The target was a BlaI/MecI/CopY family transcriptional regulator from Lachnospiraceae.

Target sequence, possibly a single domain: MQTLTRKEEQIMQAVWQIGHPCLISEILKKDTTLKRNTVAPGIITLTKKGYLKVDSIGKSMTRTGRAYAPIVTQHAYDEQQKLIQCVVDSQTTKDGILNYIQLLIDTNQADDAFRANLKEKIEK

Starting nanobody, numbered sequentially along the chain: DVQLQESGGGLVQAGGSLRLSCAASGSITRIIYRGWWRQAPGKEREFVARIFGRRFIDLADSVKGRFTISIDSAENTLALQMNRLKPEDTAVYYCFAKSGGEYWGQGTQVTVSS

Here is the predicted structure of the unmutated complex.
Amino acid sequence: MQTLTRKEEQIMQAVWQIGHPCLISEILKKDTTLKRNTVAPGIITLTKKGYLKVDSIGKSMTRTGRAYAPIVTQHAYDEQQKLIQCVVDSQTTKDGILNYIQLLIDTNQADDAFRANLKEKIEK
Amino acid sequence: DVQLQESGGGLVQAGGSLRLSCAASGSITRIIYRGWWRQAPGKEREFVARIFGRRFIDLADSVKGRFTISIDSAENTLALQMNRLKPEDTAVYYCFAKSGGEYWGQGTQVTVSS
């Protein structure tokens, strides 16, 4: 999953908050600090990066434009960002991975399947 | 060598507000997350709020919509804004930082009267 620039992330935050396939005009209404000059090319880049897809091929190609839907969920993106932050903030990549695992444990995201798989890898 | 000190506790009427602050004594490097836990008399210490970095926030269900956790960038202090307080919020509130180890403050008493 490719990283996003600050503006690309801002666009995705608006898309995720809308919660349905959306037009550029809806994105601009959702976040009034965004400009069409930023959003229109950003949508192209986000589609190429695999964050968005054109939704309504069978629906509406009206004068209001194409609808775009997220491929990457906000949760999936946020978890990647937390992992990256752990690695960036640590002396070694291995320490960053361990810190992210600790975060998963502390936030009740380390379910039984995950714990079993981790234990198996450690005990090899 | 991070040492944590809470401030801002006290007595408040139900429906009122308090703001807790937590200061760290040293450089805050390699902190994974910071947060607030609380312990009411006769109960186990329970999670209240957590912030990872400066932007990813978890809140206990019992305080969602009423409490806000933040980091004051000017003082680099952890804060807990507590609004619409209830008698059930009465507890000792502890500041917490997770790093290579766990760092706990001494705790500050919050008492909410009816």

All structures and outcomes here were computed, and none was tested by experiment.

## Round 1: R50W

The binder's Arg50, in CDR2, rested against the target's Thr107. With tryptophan there, predicted affinity decreased sharply from that of the starting design, the first reference. No reliable pose emerged, perhaps because the wide, rigid indole could not fit where a flexible arginine had.

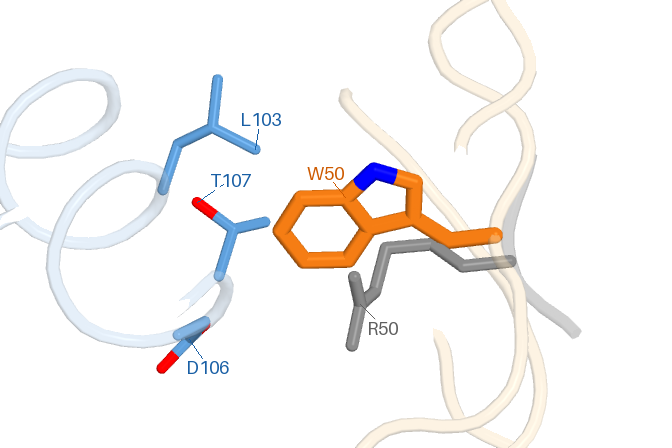
R50W near the target's Leu103, Asp106 and Thr107, with the old side chain gray, the new one orange and target residues blue. Dashes in these pictures mark polar contacts in a single prediction; only those that persist from model to model count as bonds in the text.

## Round 2: T29S

Thr29, in the binder's CDR1, had no lasting contact with the target. The swap left the score about level. Serine made no contact either, so the lost methyl group probably had little to do.

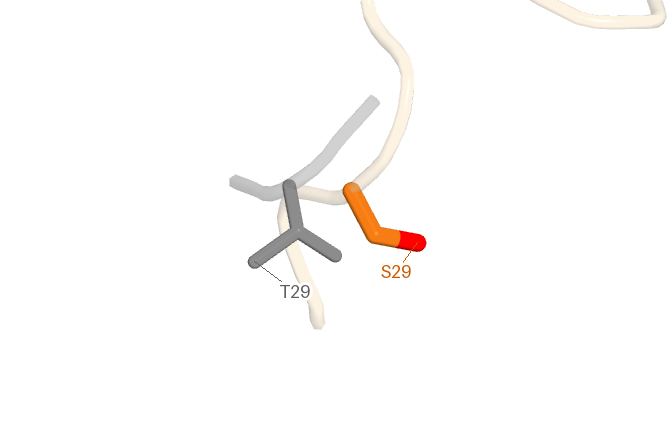
T29S, with no target residue close enough to draw.

## Round 3: R54S

The binder's Arg54 lay in CDR2 without consistently reaching the target. Predicted affinity was essentially unchanged by serine. It also stayed clear, suggesting that neither length nor positive charge was needed here.

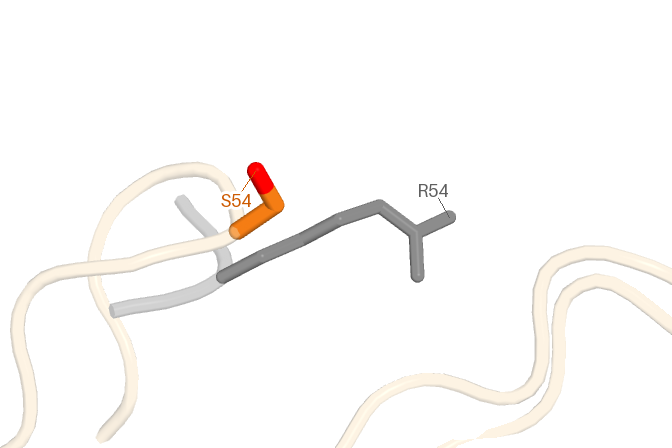
R54S, with no target residue within drawing range.

## Round 4: F56G

Phe56 of the binder's CDR2 lay against the target's helical Asp78, Gln81 and Lys82. The glycine variant was far inferior by the score and could not be placed with confidence. The ring had probably supplied important packing against these polar residues' carbon stems, and glycine may also have loosened the loop.

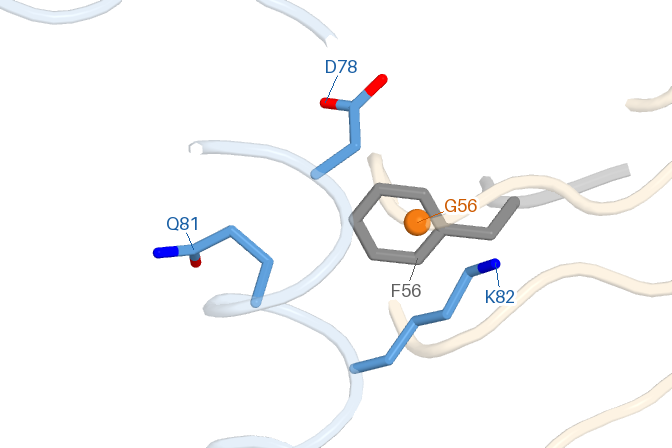
F56G beside the target's Asp78, Gln81 and Lys82.

## Round 5: R50Y

Tyrosine replaced the binder's Arg50, which touched the target's Thr107. The design scored on a par with the reference, which was kept.

Tyr50 hydrogen-bonded to the target's Lys82 and packed against Leu103 and Thr107. The pose shifted, bringing the binder's Trp37 and Phe47 onto the target while its Arg30, Tyr33 and Lys98 lost packing. Gains and losses apparently balanced, and a single ring seemed to fit where tryptophan had not.

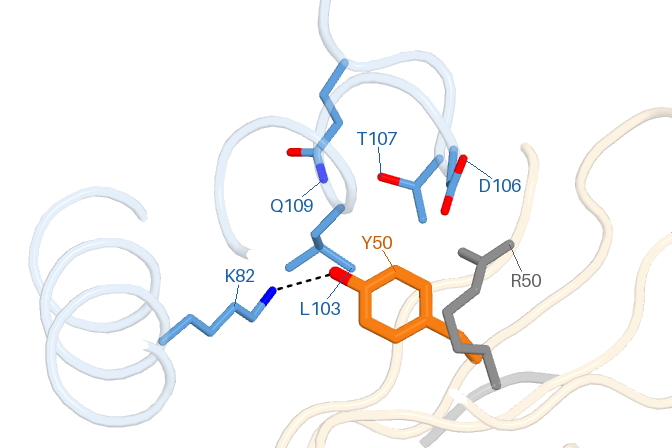
R50Y with the target's Lys82, Leu103, Asp106, Thr107 and Gln109.

## Round 6: G53K

The binder's Gly53, in CDR2, had no side chain and no steady target contact. Lysine increased predicted affinity, and this design became the reference.

Lys53 lay along the target's Gln85 and formed a salt bridge with Asp89, probably by being long enough to reach that unused charge. The pose also moved. The binder's Arg30 left the target's Gln91 for the backbone of Val88, its Ile32 traded Asn99 for Cys86 and Asp89, and its Tyr33 lost a hydrogen bond to Asp106.

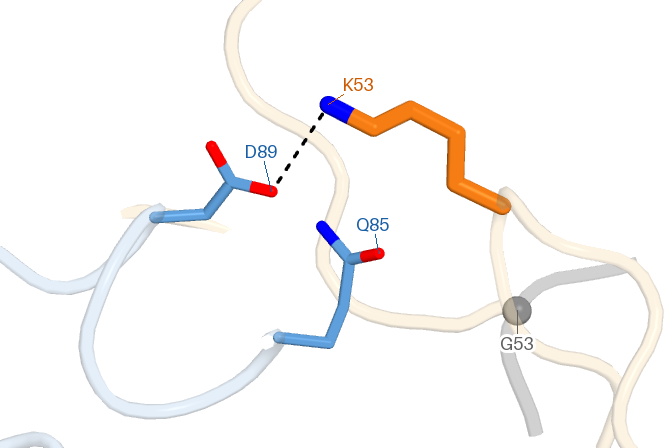
G53K next to the target's Gln85 and Asp89.

## Round 7: R30E

In CDR1, the binder's Arg30 hydrogen-bonded to the target's Val88 backbone and leaned on Asp89. Reversing its charge gave a design inferior by the score. Glu30 lost that bond and sat close to the equally negative Asp89. Repulsion likely outweighed a new hydrogen bond from the binder's Asp61 to the target's Asn108.

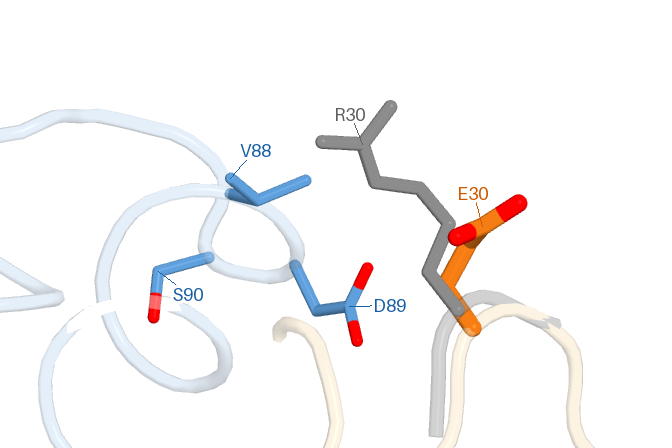
R30E near the target's Val88, Asp89 and Ser90.

## Round 8: I32L, F56W and D58E

The binder's Ile32, in CDR1, touched the target's Gln85, Cys86, Asp89 and Ser90, and its Phe56 covered Asp78, Gln81 and Lys82. Its Asp58, in CDR2, formed a salt bridge with the target's Lys82 and touched Thr107, but lay near the like-charged Glu79. Predicted affinity increased, and all three swaps entered the reference.

In a shifted pose, Leu32 settled on the target's Asn99 and Gln102, while Trp56 kept the old packing and added a hydrogen bond to Asp78. Glu58 only grazed Thr107, shedding both the salt bridge and the possible repulsion. The binder's Tyr33 regained its bond to the target's Asp106, and its Arg30 let go of Val88. No single swap could be credited.

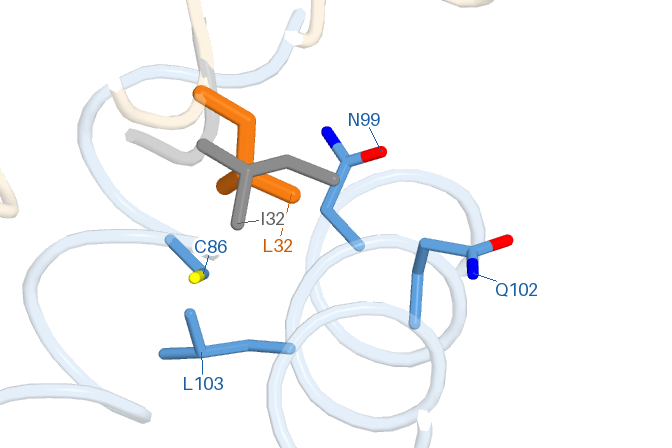
I32L, with the old binder laid onto the new pose, near the target's Cys86, Asn99, Gln102 and Leu103.

## Round 9: L32W

The binder's Leu32 sat against the target's Asn99 and Gln102. By the score, tryptophan was far inferior. It touched the same two residues, and the binder's Arg50 even gained a bond to the target's Asp106 backbone. The contacts did not explain the drop, though the larger ring may have been crowded.

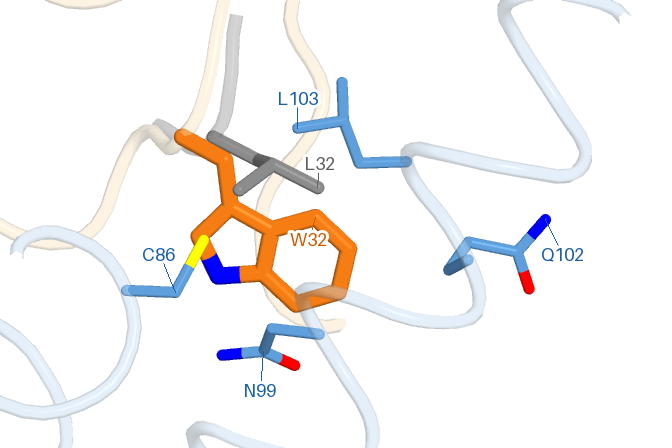
L32W among the target's Cys86, Asn99, Gln102 and Leu103.

## Round 10: L32Y, R50L and K53L

Before these swaps, the binder's Leu32 touched the target's Asn99 and Gln102, its Arg50 touched Thr107, and its Lys53 met Gln85 and Asp89. A large decrease in predicted affinity followed.

Tyr32 hydrogen-bonded to the target's Ser90 instead, Leu50 packed on Leu103 and Thr107, and Leu53 kept Gln85 but lost the salt bridge. The binder's Lys98, in CDR3, lost the target's Gln102 and a salt bridge with Asp106, while its Glu58 neared Glu79. Poorer charge pairing plausibly contributed, but the swaps' effects could not be separated.

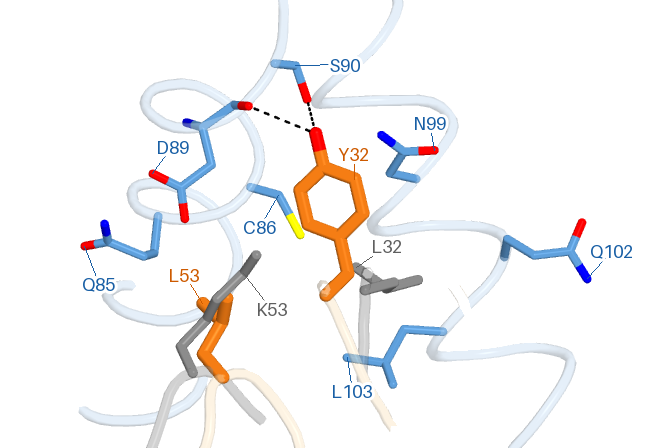
L32Y and K53L with the target's Gln85, Cys86, Asp89, Ser90, Asn99, Gln102 and Leu103.

## Round 11: L32S

Serine replaced the binder's Leu32, the partner of the target's Asn99 and Gln102. Predicted affinity decreased steeply. Ser32 held no steady contact and was presumably too short. Taken with tryptophan, this suggested a site suited to a medium-sized nonpolar side chain.

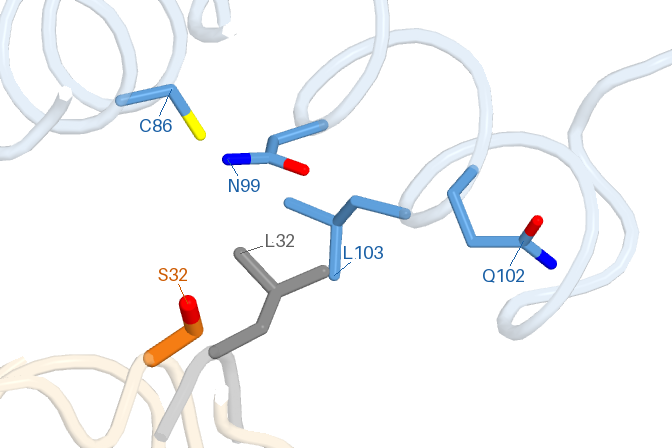
L32S near the target's Cys86, Asn99, Gln102 and Leu103.

## Round 12: F52Y

The binder's Phe52, in CDR2, nestled against the target's Lys82, Cys86 and Leu103. Adding a hydroxyl made the design inferior by the score. Tyr52 kept all three contacts and added hydrogen bonds to the backbone of Lys82 and Cys86. Those helical backbone groups were probably already bonded, so the hydroxyl may have gained too little to pay for its bulk and burial.

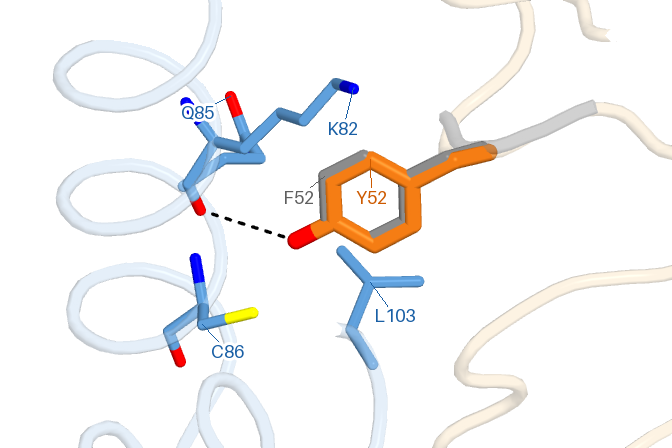
F52Y against the target's Lys82, Gln85, Cys86 and Leu103.

## Round 13: R30K

The binder's Arg30 now only brushed the target's Gln91. Lysine made no appreciable difference to predicted affinity, and arginine stayed. Lys30 had no stable contact, but it kept the positive charge and apparently had little to lose.

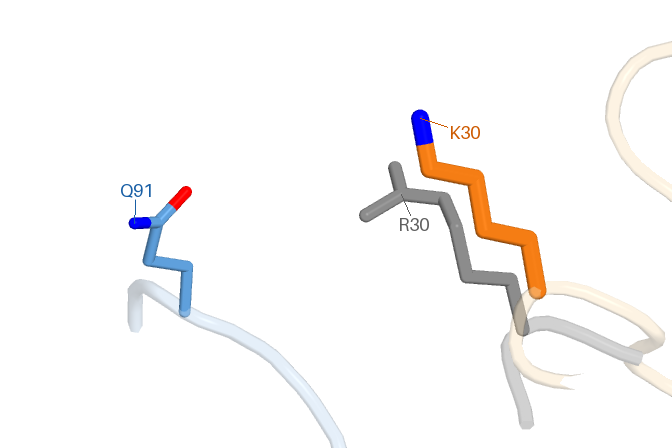
R30K beside the target's Gln91.

## Round 14: W56F

The binder's Trp56 covered the target's Asp78, Gln81 and Lys82 and hydrogen-bonded to Asp78. Restoring phenylalanine scored about the same, and tryptophan was retained. Phe56 kept the packing without the bond, so an aromatic surface seemed to be what mattered. The gain in round 8 therefore more likely came from the other swaps.

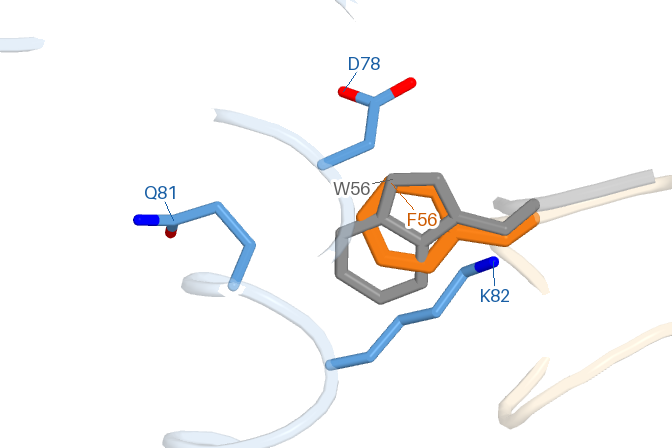
W56F over the target's Asp78, Gln81 and Lys82.

## Round 15: F52I

Isoleucine replaced the binder's Phe52, which contacted the target's Lys82, Cys86 and Leu103. The design was superior by the score and became the reference.

Ile52 touched only Leu103, but its neighbours gained. The binder's Lys53 reached the target's Cys86, its Trp56 reached Gln85, and its Arg30 bonded to the Asp89 backbone, although its Arg50 left Thr107. A smaller nonpolar residue may have let the loop seat closer, consistent with the decline for the larger tyrosine.

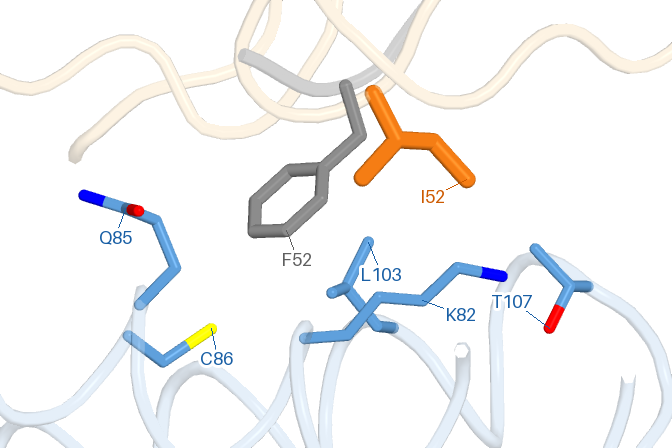
F52I with the target's Lys82, Gln85, Cys86, Leu103 and Thr107.

## Round 16: I57T

Ile57, in the binder's CDR2, made no persistent target contact. With threonine, predicted affinity held steady, and the swap was not kept. Thr57 also stayed off the target, which probably explained why its polarity mattered little.

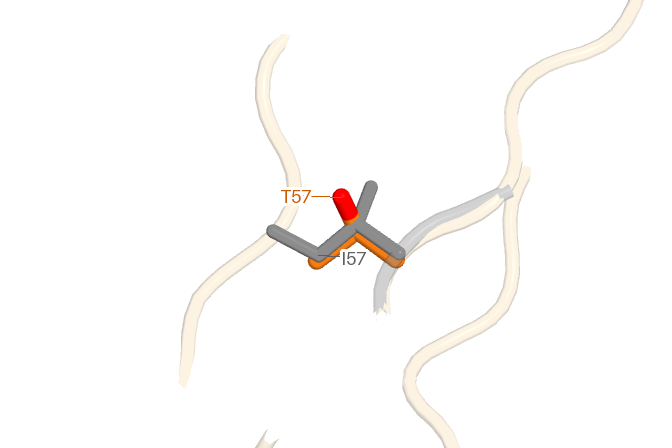
I57T, with no target residue near enough to show.

## Round 17: R30K, L32E and K53Y

The binder's Arg30 bonded to the target's Asp89 backbone, and its Leu32 lay against Asn99, Gln102 and Leu103. Its Lys53 touched the target's Gln85 and Cys86 and paired with Asp89. Together the swaps decreased predicted affinity.

Lys30 merely rested on Asp89, Glu32 scarcely reached Asn99, and Tyr53 kept the packing but not the salt bridge. The binder's Trp56 and Lys98 also lost contacts. The losses at 32 and 53 were plausible causes, though neither was isolated.

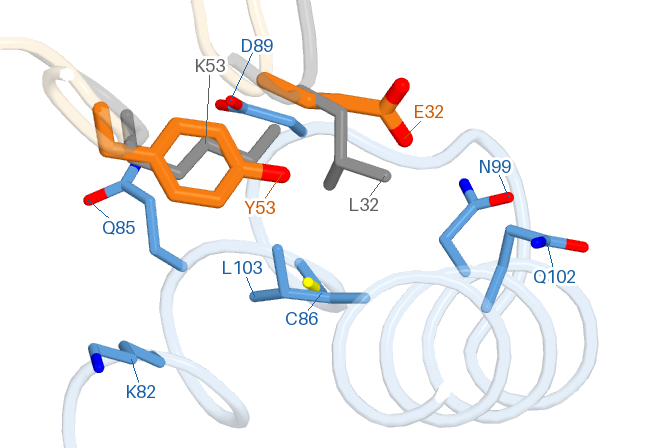
K53Y and L32E with the target's Lys82, Gln85, Cys86, Asp89, Asn99, Gln102 and Leu103.

## The final design

The best design came from round 15 and carried I32L, F52I, G53K, F56W and D58E. It was far superior to the start by the score, with a confidently predicted interface.

Final sequence: DVQLQESGGGLVQAGGSLRLSCAASGSITRILYRGWWRQAPGKEREFVARIIKRRWIELADSVKGRFTISIDSAENTLALQMNRLKPEDTAVYYCFAKSGGEYWGQGTQVTVSS

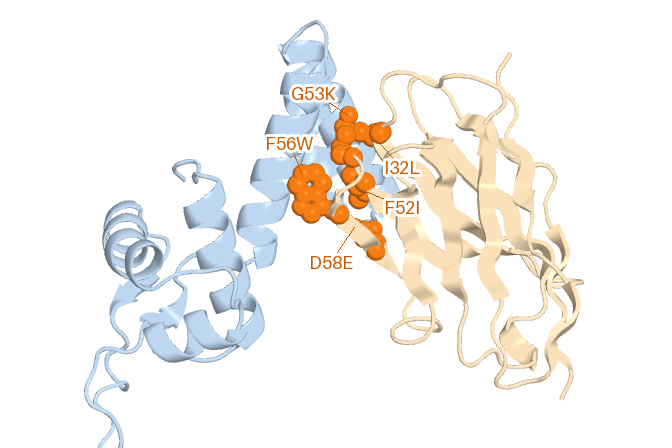
The final complex, with the target pale blue, the binder pale orange and side chains that differ from the start as orange spheres.

The predictions favored a binder that covered the target's helical surface mainly with CDR1 and CDR2. They called for an aromatic ring at binder position 56 over the target's Asp78, Gln81 and Lys82, and a lysine at 53 reaching Asp89. Medium-sized aliphatic residues suited binder positions 52, against the target's Leu103, and 32, against Asn99, Gln102 and Leu103.

The final model also paired the binder's Tyr33 with the target's Leu103 and Asp106, Arg55 with Glu9, Lys98 with Gln102 and Glu58 with Thr107, though none was tested alone. Binder position 30 accepted arginine or lysine, and 29, 54 and 57 tolerated the small polar residues tried.

The predictions argued against an acid near the target's Asp89 and, on the binder, glycine at 56, tryptophan at 50, tyrosine at 52, and very large or very small residues at 32. Side-chain fit and complementary charge appeared to count for more than extra hydrogen bonds.